User: The target is Rof, a transcriptional antiterminator from Xanthomonadaceae: MRTEHEYRPISCDFHDLLEASATQRRTAQFEVRDADGELRTLSARITDIQTRDDGEYALLDRDEEVRLDRIVSIDGARQSDYPD
The starting antibody Fv is: VH: QVQLVESGGGVVRPGRSLRLSCAASGFTVSDYVMNWVRQAPGKGLEWVAYIRINGNSKYYRDSVKGRFTISRDDSKNTLYLQMNSLRTEDTAVYYCARQLKRLLYVNPSDNDSAVWGLGTTVTVSS VL: DIVMTQSPLSLSVTPGEPASISCRSSQSLVDSNGNNFLDWYLQKPGHSPQLLIYLASNRASGVPDRFSGSGSGTEYTLKISRVEAEDVGVYYCMQEVDDTHTFGQGTKLEIK

Predicted complex (target, then binder):
């Protein structure tokens, strides 16, 4: 039985926030939810946002990737504040 | 099916050049960090070079810097290793390897897993 | 370059018994986010290497749960809870924390 959720699209407004961060090319502070549901902090710069068959991903400055629906916040802006 | 097939190995004299190719199928080569790793007969694994996703940045082990060039051709979905000024110590099986996608906080799927080719043999001798 | 040192270089294990392989690095493999950039590979006789463990403790797809990785900083361990005949081969640790990748010298595992 899988312990991970299928991708749940994020709101357009939150997506725009992530795109703006990528354009600014600045290191941002993220809160992300891991596979166990635990909140983790991550310091990284988004270099690209990619759409794939199984979801949307942020490519980070060390070739690491985070699925967009795992991002709880970026620089204090919470995804839950941008309902779609 | 994800697959990597190396070619271009052979027997050459010191000082000569070879170009290794790695044809990828089942995935787009530019979406992954790609590596060349070699193994001399009876010896351990030795990383040679890799090329990053972003910026096409390229990195080499010190002993091949200036002599080897990693590259890829997206139109052919193929990774290359140009090897110039070959030395006897470059004799090895050369593997092309797709690096595991570094998905943070989710488990990678089978489609994102590390994949290695079967290797191509380079022999540098007089 | 970061030097990776494996111990032991060879080990002989009775089927069903545990095995433990250690890997030391000359520098920390931990990044600013707390991730341990240490991977484990197995090369079975006559085969290409295959990834077992990534980021010190995560099993790659299809790897049995008898394999586990642990460690942080400069010291890392691969454990096999019960060795099976199919586990024979050479085990390598590899660091990927900096711009170069470095393998350990390898640990040959044999069945006794």
């Amino acid at each position: 039985m899988r312990t991970e959720h299928e991708y749940r699209p994020i709101s357009c407004d939150f997506h725009d926030l992530l795109e703006a961060s990528a354009t600014q090319r600045r290191t941002a502070q993220f809160e992300v939810r891991d596979a166990d549901g635990e909140l983790r902090t991550l310091s990284a710069r988004i270099t690209d946002i990619q759409t794939r068959d199984d979801g949307e991903y942020a490519l980070l400055d060390r070739d690491e990737e985070v699925r967009l629906d795992r991002i709880v916040s970026i620089d204090g802006a919470r995804q839950s504040d941008y309902p779609d | 099916q994800v697959q990597l097939v190396e070619s271009g190995g052979g027997v050459v004299r010191p000082g000569r050049s070879l170009r290794l190719s790695c044809a990828a199928s089942g995935f787009t080569v530019s979406d992954y960090v790609m590596n060349w790793v070699r193994q001399a007969p009876g010896k351990g694994l030795e990383w040679v070079a890799y090329i990053r996703i972003n910026g096409n940045s390229k990195y080499y082990r010190d002993s091949v810097k200036g002599r080897f060039t990693i590259s890829r051709d997206d139109s052919k979905n193929t990774l290359y290793l140009q090897m110039n000024s070959l030395r006897t110590e470059d004799t090895a099986v050369y593997y092309c390897a797709r690096q595991l996608k570094r998905l943070l906080y989710v488990n990678p799927s089978d489609n994102d897993s590390a994949v290695w080719g079967l290797g191509t043999t380079v022999t540098v001798s007089s | 370059d970061i030097v990776m040192t494996q111990s032991p270089l060879s080990l002989s294990v009775t089927p069903g018994e545990p095995a433990s392989i250690s890997c030391r690095s000359s520098q920390s493999l931990v990044d600013s986010n707390g991730n341990n950039f240490l991977d484990w590979y197995l090369q079975k006789p006559g085969h290409s290497p295959q990834l077992l463990i990534y980021l010190a403790s995560n099993r790659a797809s299809g790897v049995p749960d008898r394999f586990s990785g642990s460690g942080s900083g400069t010291e890392y361990t691969l454990k096999i809870s019960r060795v099976e005949a199919e586990d024979v081969g050479v085990y390598y640790c590899m660091q990927e924390v900096d711009d170069t990748h470095t393998f350990g010298q390898g640990t040959k595992l044999e069945i006794k």
How does it sit on Rof?

Model: Every structure and binding effect described here is a computational prediction, not a measurement. Numbering runs sequentially along each chain.

CDR-H3 lies against a target strand, with VH Arg102 and Leu104 making backbone hydrogen bonds to target Glu65. CDR-H2 meets target Leu59 and Asp63, while CDR-L1 and CDR-L3 reach the target's loop residue Arg62. Each step is compared with the incumbent, the best design so far.

User: What does VH I53V do in CDR-H2?

Model: It is predicted to be neutral, so the start remains the incumbent. Isoleucine rests against target Leu59 and Asp63. Valine, one carbon smaller, only grazes them, which suggests that this packing contributes little.

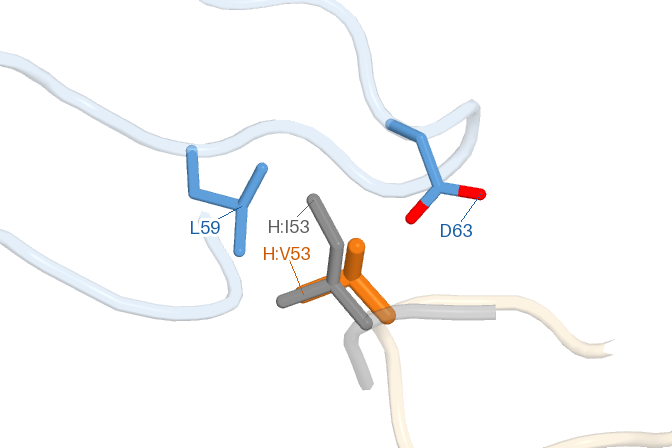
VH I53V is shown with the old side chain gray, the new one orange, and target Leu59 and Asp63 blue. The close-ups each come from a single predicted structure, whose polar contacts are dashed; a bond that most other predictions lack is treated as absent in the text.

User: And VH K101N, in CDR-H3?

Model: Predicted affinity falls sharply. Lysine forms a salt bridge with target Glu65, despite the positive target Arg52 nearby. The asparagine variant cannot be placed reliably, plausibly because a short, neutral side chain cannot replace that bridge.

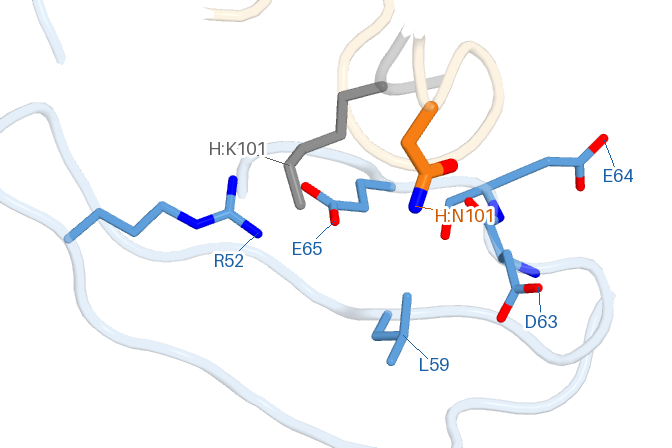
VH K101N is overlaid on the incumbent's pose near target Arg52 and Glu65.

User: What about VH R52F, in CDR-H2?

Model: This is predicted to be strongly deleterious. Arginine pairs with target Asp63 and hydrogen-bonds to the backbone of target Asp61. Phenylalanine can do neither, which may be why no dependable binding mode emerges.

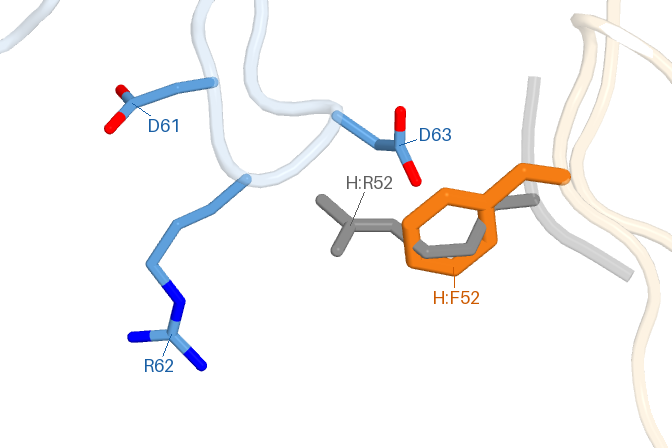
VH R52F is overlaid on the incumbent's pose beside target Asp61, Arg62 and Asp63.

User: How does VH N107P fare in CDR-H3?

Model: Predicted affinity rises greatly, making this the incumbent. The asparagine's backbone hydrogen bond to target Glu4 goes, and proline merely brushes target Arg2 and Ala35. Nearby, VH Leu104 gains packing against target Val32 and VH Val106 against target Ala35, while VH Ile53 and Leu103 lose some. Proline restricts the backbone, so it may hold the loop in a shape suited to binding.

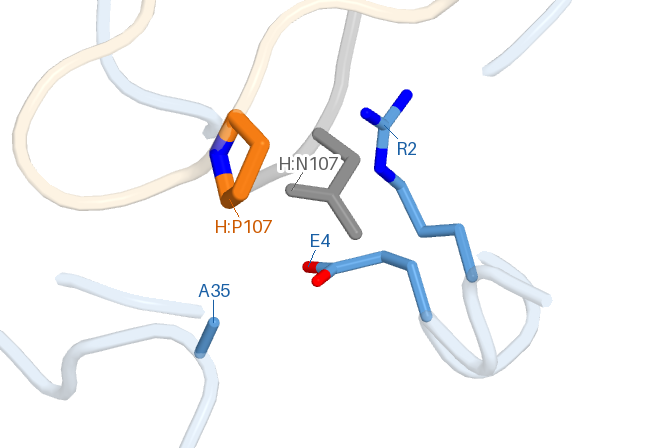
VH N107P appears with target Arg2, Glu4 and Ala35.

User: What happens with VL D31Y, in CDR-L1?

Model: The variant is predicted to bind more tightly, and tyrosine is carried forward with the proline. In the incumbent, aspartate only skims target Arg62. Tyrosine lies against target Asp61 and Arg62 and hydrogen-bonds to the former, so a neutral ring may suit this largely acidic patch better. VL Asn33 also shifts from target Leu42 and Ser43 to target Glu64, which VL Phe37 now touches.

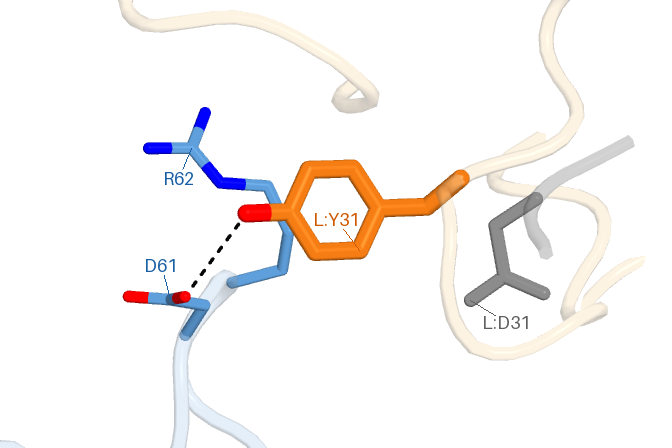
VL D31Y appears beside target Asp61 and Arg62.

User: And VL D98W, in CDR-L3?

Model: Predicted affinity is about level, and the incumbent stays. Both residues hydrogen-bond to target Arg62 through their backbone, and the large ring adds no contact.

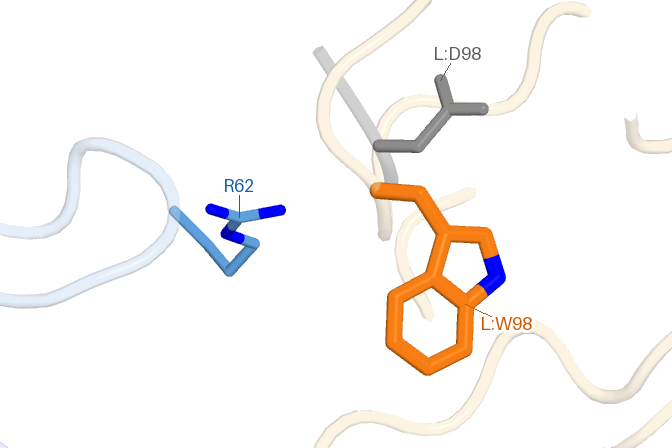
VL D98W is shown with target Arg62.

User: What does VH Y105H do in CDR-H3?

Model: It is predicted to be deleterious. Both residues make a backbone hydrogen bond with target Ala35, but tyrosine covers target Val32, Asp34 and Arg40, whereas histidine lies against target Val66, Arg67 and Arg70. VH Val106 also loses its contact with target Arg70. The larger ring probably fits its patch better.

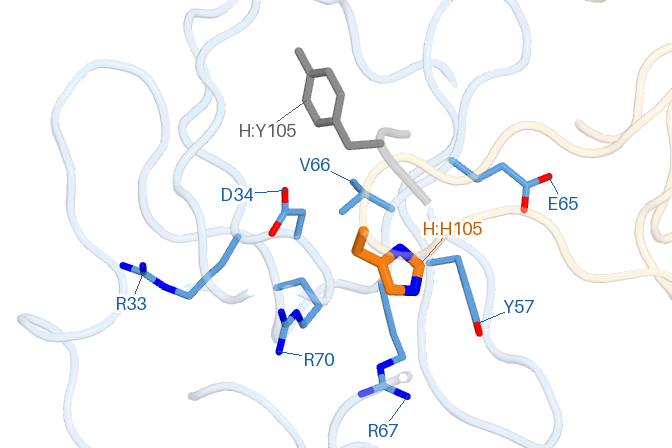
VH Y105H is shown near target Asp34, Val66, Arg67 and Arg70, with the old binder overlaid on the new pose.

User: And next door, VH V106S?

Model: The substitution is predicted to be neutral and is not kept. Valine's packing against target Ala35 and Arg70 gives way to hydrogen bonds with target Glu4 and Arg70, apparently an even trade.

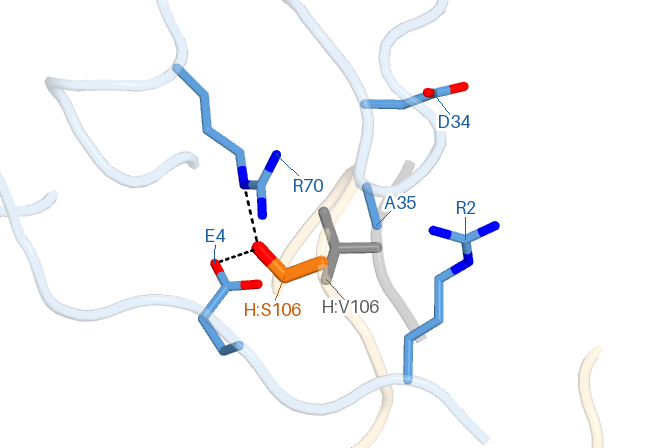
VH V106S appears with target Glu4, Ala35 and Arg70.

User: What about VH S109T, further along CDR-H3?

Model: Predicted affinity hardly moves, so serine stays. Neither residue holds a lasting contact with the target, and added packing by VH Leu104 brings no evident benefit.

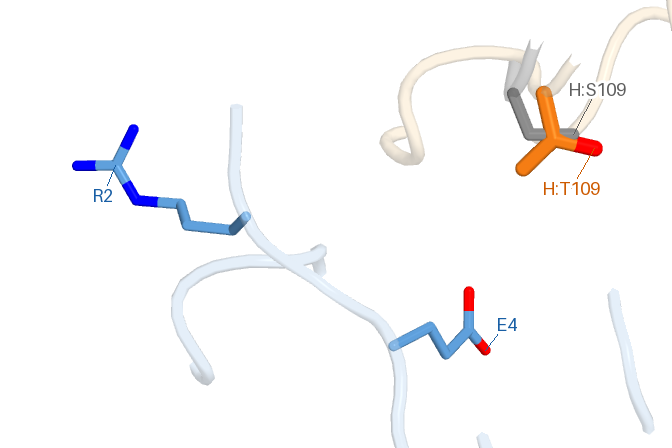
VH S109T is shown with target Arg2 and Glu4.

User: How does VH L103N fare in the same loop?

Model: The variant is predicted to bind far more weakly, and its placement is uncertain. Leucine only grazes target Tyr57 and Glu65 in the incumbent, so its contacts do not explain the loss. It may support the loop's shape.

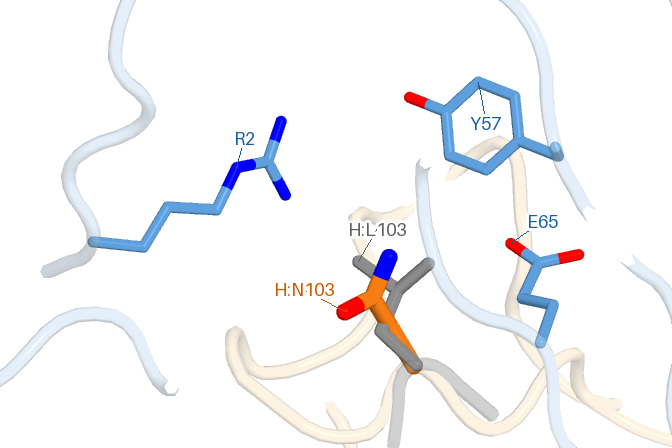
VH L103N appears with target Arg2, Tyr57 and Glu65.

User: What does VH V106Y do?

Model: It is predicted to be neutral, leaving valine in place. Tyrosine keeps the packing against target Ala35 and Arg70, adds target Asp34 and hydrogen-bonds to the arginine, while VH Tyr105 loses target Val32. With serine also comparable, this position seems tolerant.

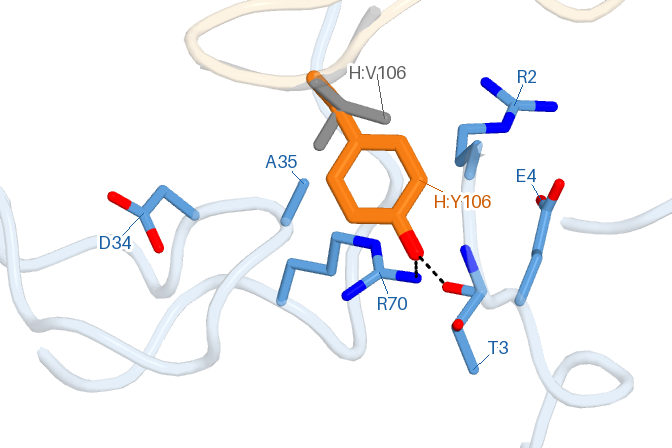
VH V106Y is shown beside target Asp34, Ala35 and Arg70.

User: And VH S109D?

Model: Predicted affinity is essentially unchanged, and the incumbent stands. Unlike serine, aspartate reaches target Met1 and Arg2, hydrogen-bonding to the latter's backbone. Chain ends are often mobile, which could make such contacts worth little.

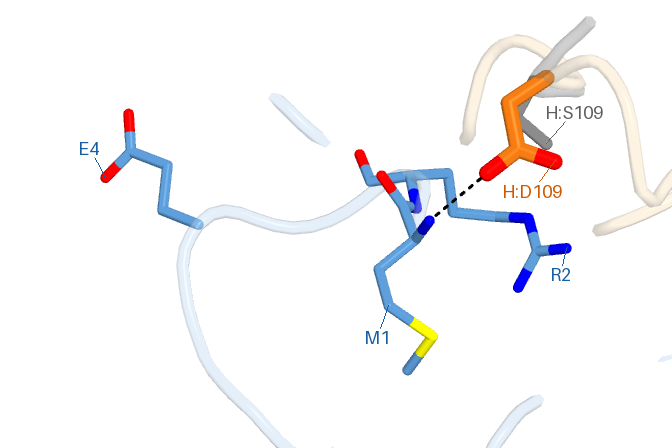
VH S109D appears with target Met1, Arg2 and Glu4.

User: What happens with VH R102E, in CDR-H3?

Model: Predicted affinity falls steeply. The backbone pairing with target Glu65 survives, but arginine's hydrogen bond to the backbone of target Arg62 is lost. Glutamate also puts a negative charge beside target Glu64, where repulsion probably adds to the cost.

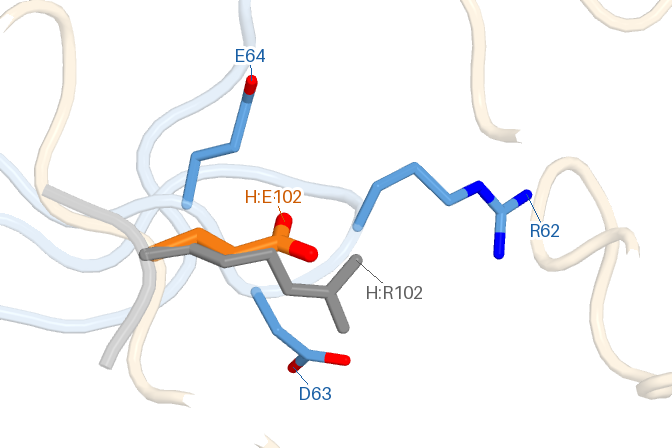
VH R102E is shown with target Arg62, Asp63 and Glu64.

User: And VL E96S, in CDR-L3?

Model: This step is predicted to be beneficial and gives the new incumbent. Glutamate scarcely reaches target Arg62, and serine makes no persistent contact. Elsewhere, VH Asp31 gains a salt bridge with target Arg52, and VH Asn54 settles against target Asp48. The benefit seems indirect, perhaps from a small repositioning or from less negative charge facing an acidic surface.

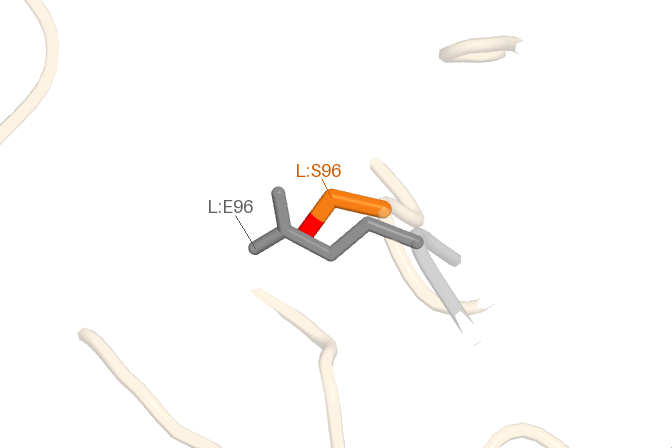
VL E96S is shown with no target residue close enough to draw.

User: What about VH R102K?

Model: The variant is predicted to bind more weakly, so arginine stays. Lysine keeps the contacts with target Glu64 and Glu65 but loses the hydrogen bond to target Arg62 and the packing against target Asp63. The contacts just gained by VH Asp31 and Asn54 also go. The loss is milder than with glutamate, suggesting that both positive charge and arginine's guanidinium group matter.

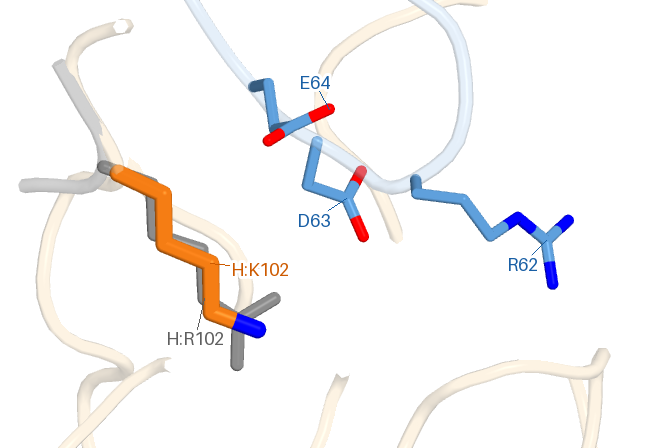
VH R102K appears beside target Arg62, Asp63 and Glu64.

User: How does VH D31E fare in CDR-H1?

Model: It is predicted to be neutral and is not adopted. Glutamate still touches target Arg52 but lacks aspartate's salt bridge, so that bridge alone is unlikely to explain the gain from VL E96S.

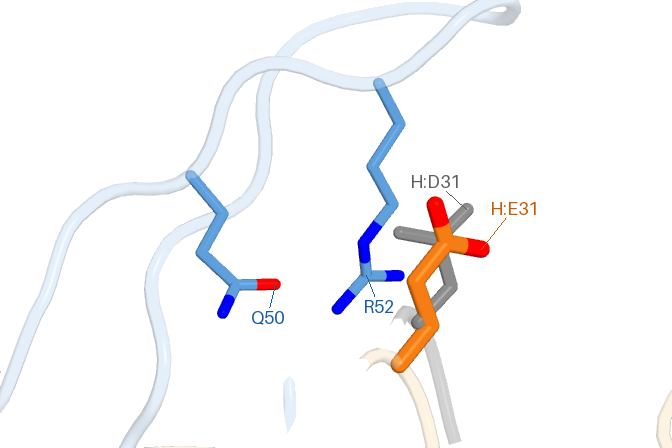
VH D31E is shown with target Gln50 and Arg52.

User: Which design is best overall?

Model: The one carrying VH N107P and VL D31Y/E96S, which is predicted to bind far more tightly than the start: VH: QVQLVESGGGVVRPGRSLRLSCAASGFTVSDYVMNWVRQAPGKGLEWVAYIRINGNSKYYRDSVKGRFTISRDDSKNTLYLQMNSLRTEDTAVYYCARQLKRLLYVPPSDNDSAVWGLGTTVTVSS VL: DIVMTQSPLSLSVTPGEPASISCRSSQSLVYSNGNNFLDWYLQKPGHSPQLLIYLASNRASGVPDRFSGSGSGTEYTLKISRVEAEDVGVYYCMQSVDDTHTFGQGTKLEIK

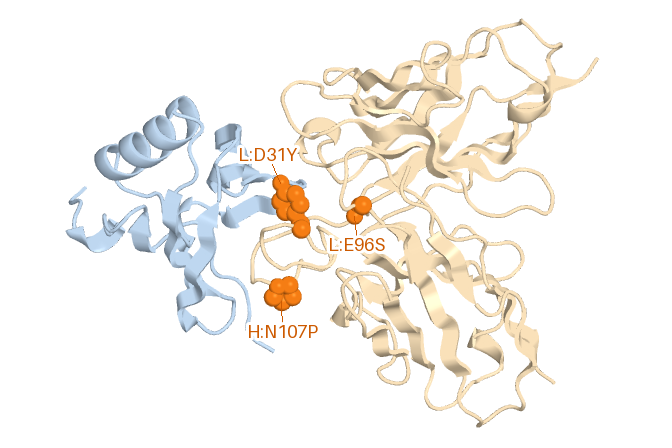
The whole complex shows the target pale blue, the binder pale orange, and the side chains that differ from the start as orange spheres.

User: What does this target want from a binder?

Model: The predictions favor positive side chains facing the target's acidic Asp63 to Glu65 stretch: arginine at VH 52, lysine at VH 101 and arginine at VH 102. In CDR-H3, whose backbone pairs with that strand, they also favor leucine at VH 103, tyrosine at VH 105 and proline at VH 107. On VL, they prefer tyrosine at 31, against target Asp61 and Arg62, and serine over glutamate at 96.

They argue against removing those positive charges, placing an acid at VH 102, or swapping VH Leu103 or Tyr105 for a more polar residue. VH 31, 53, 106 and 109 and VL 98 tolerate the substitutions tried, and extra contacts there do not by themselves raise predicted affinity.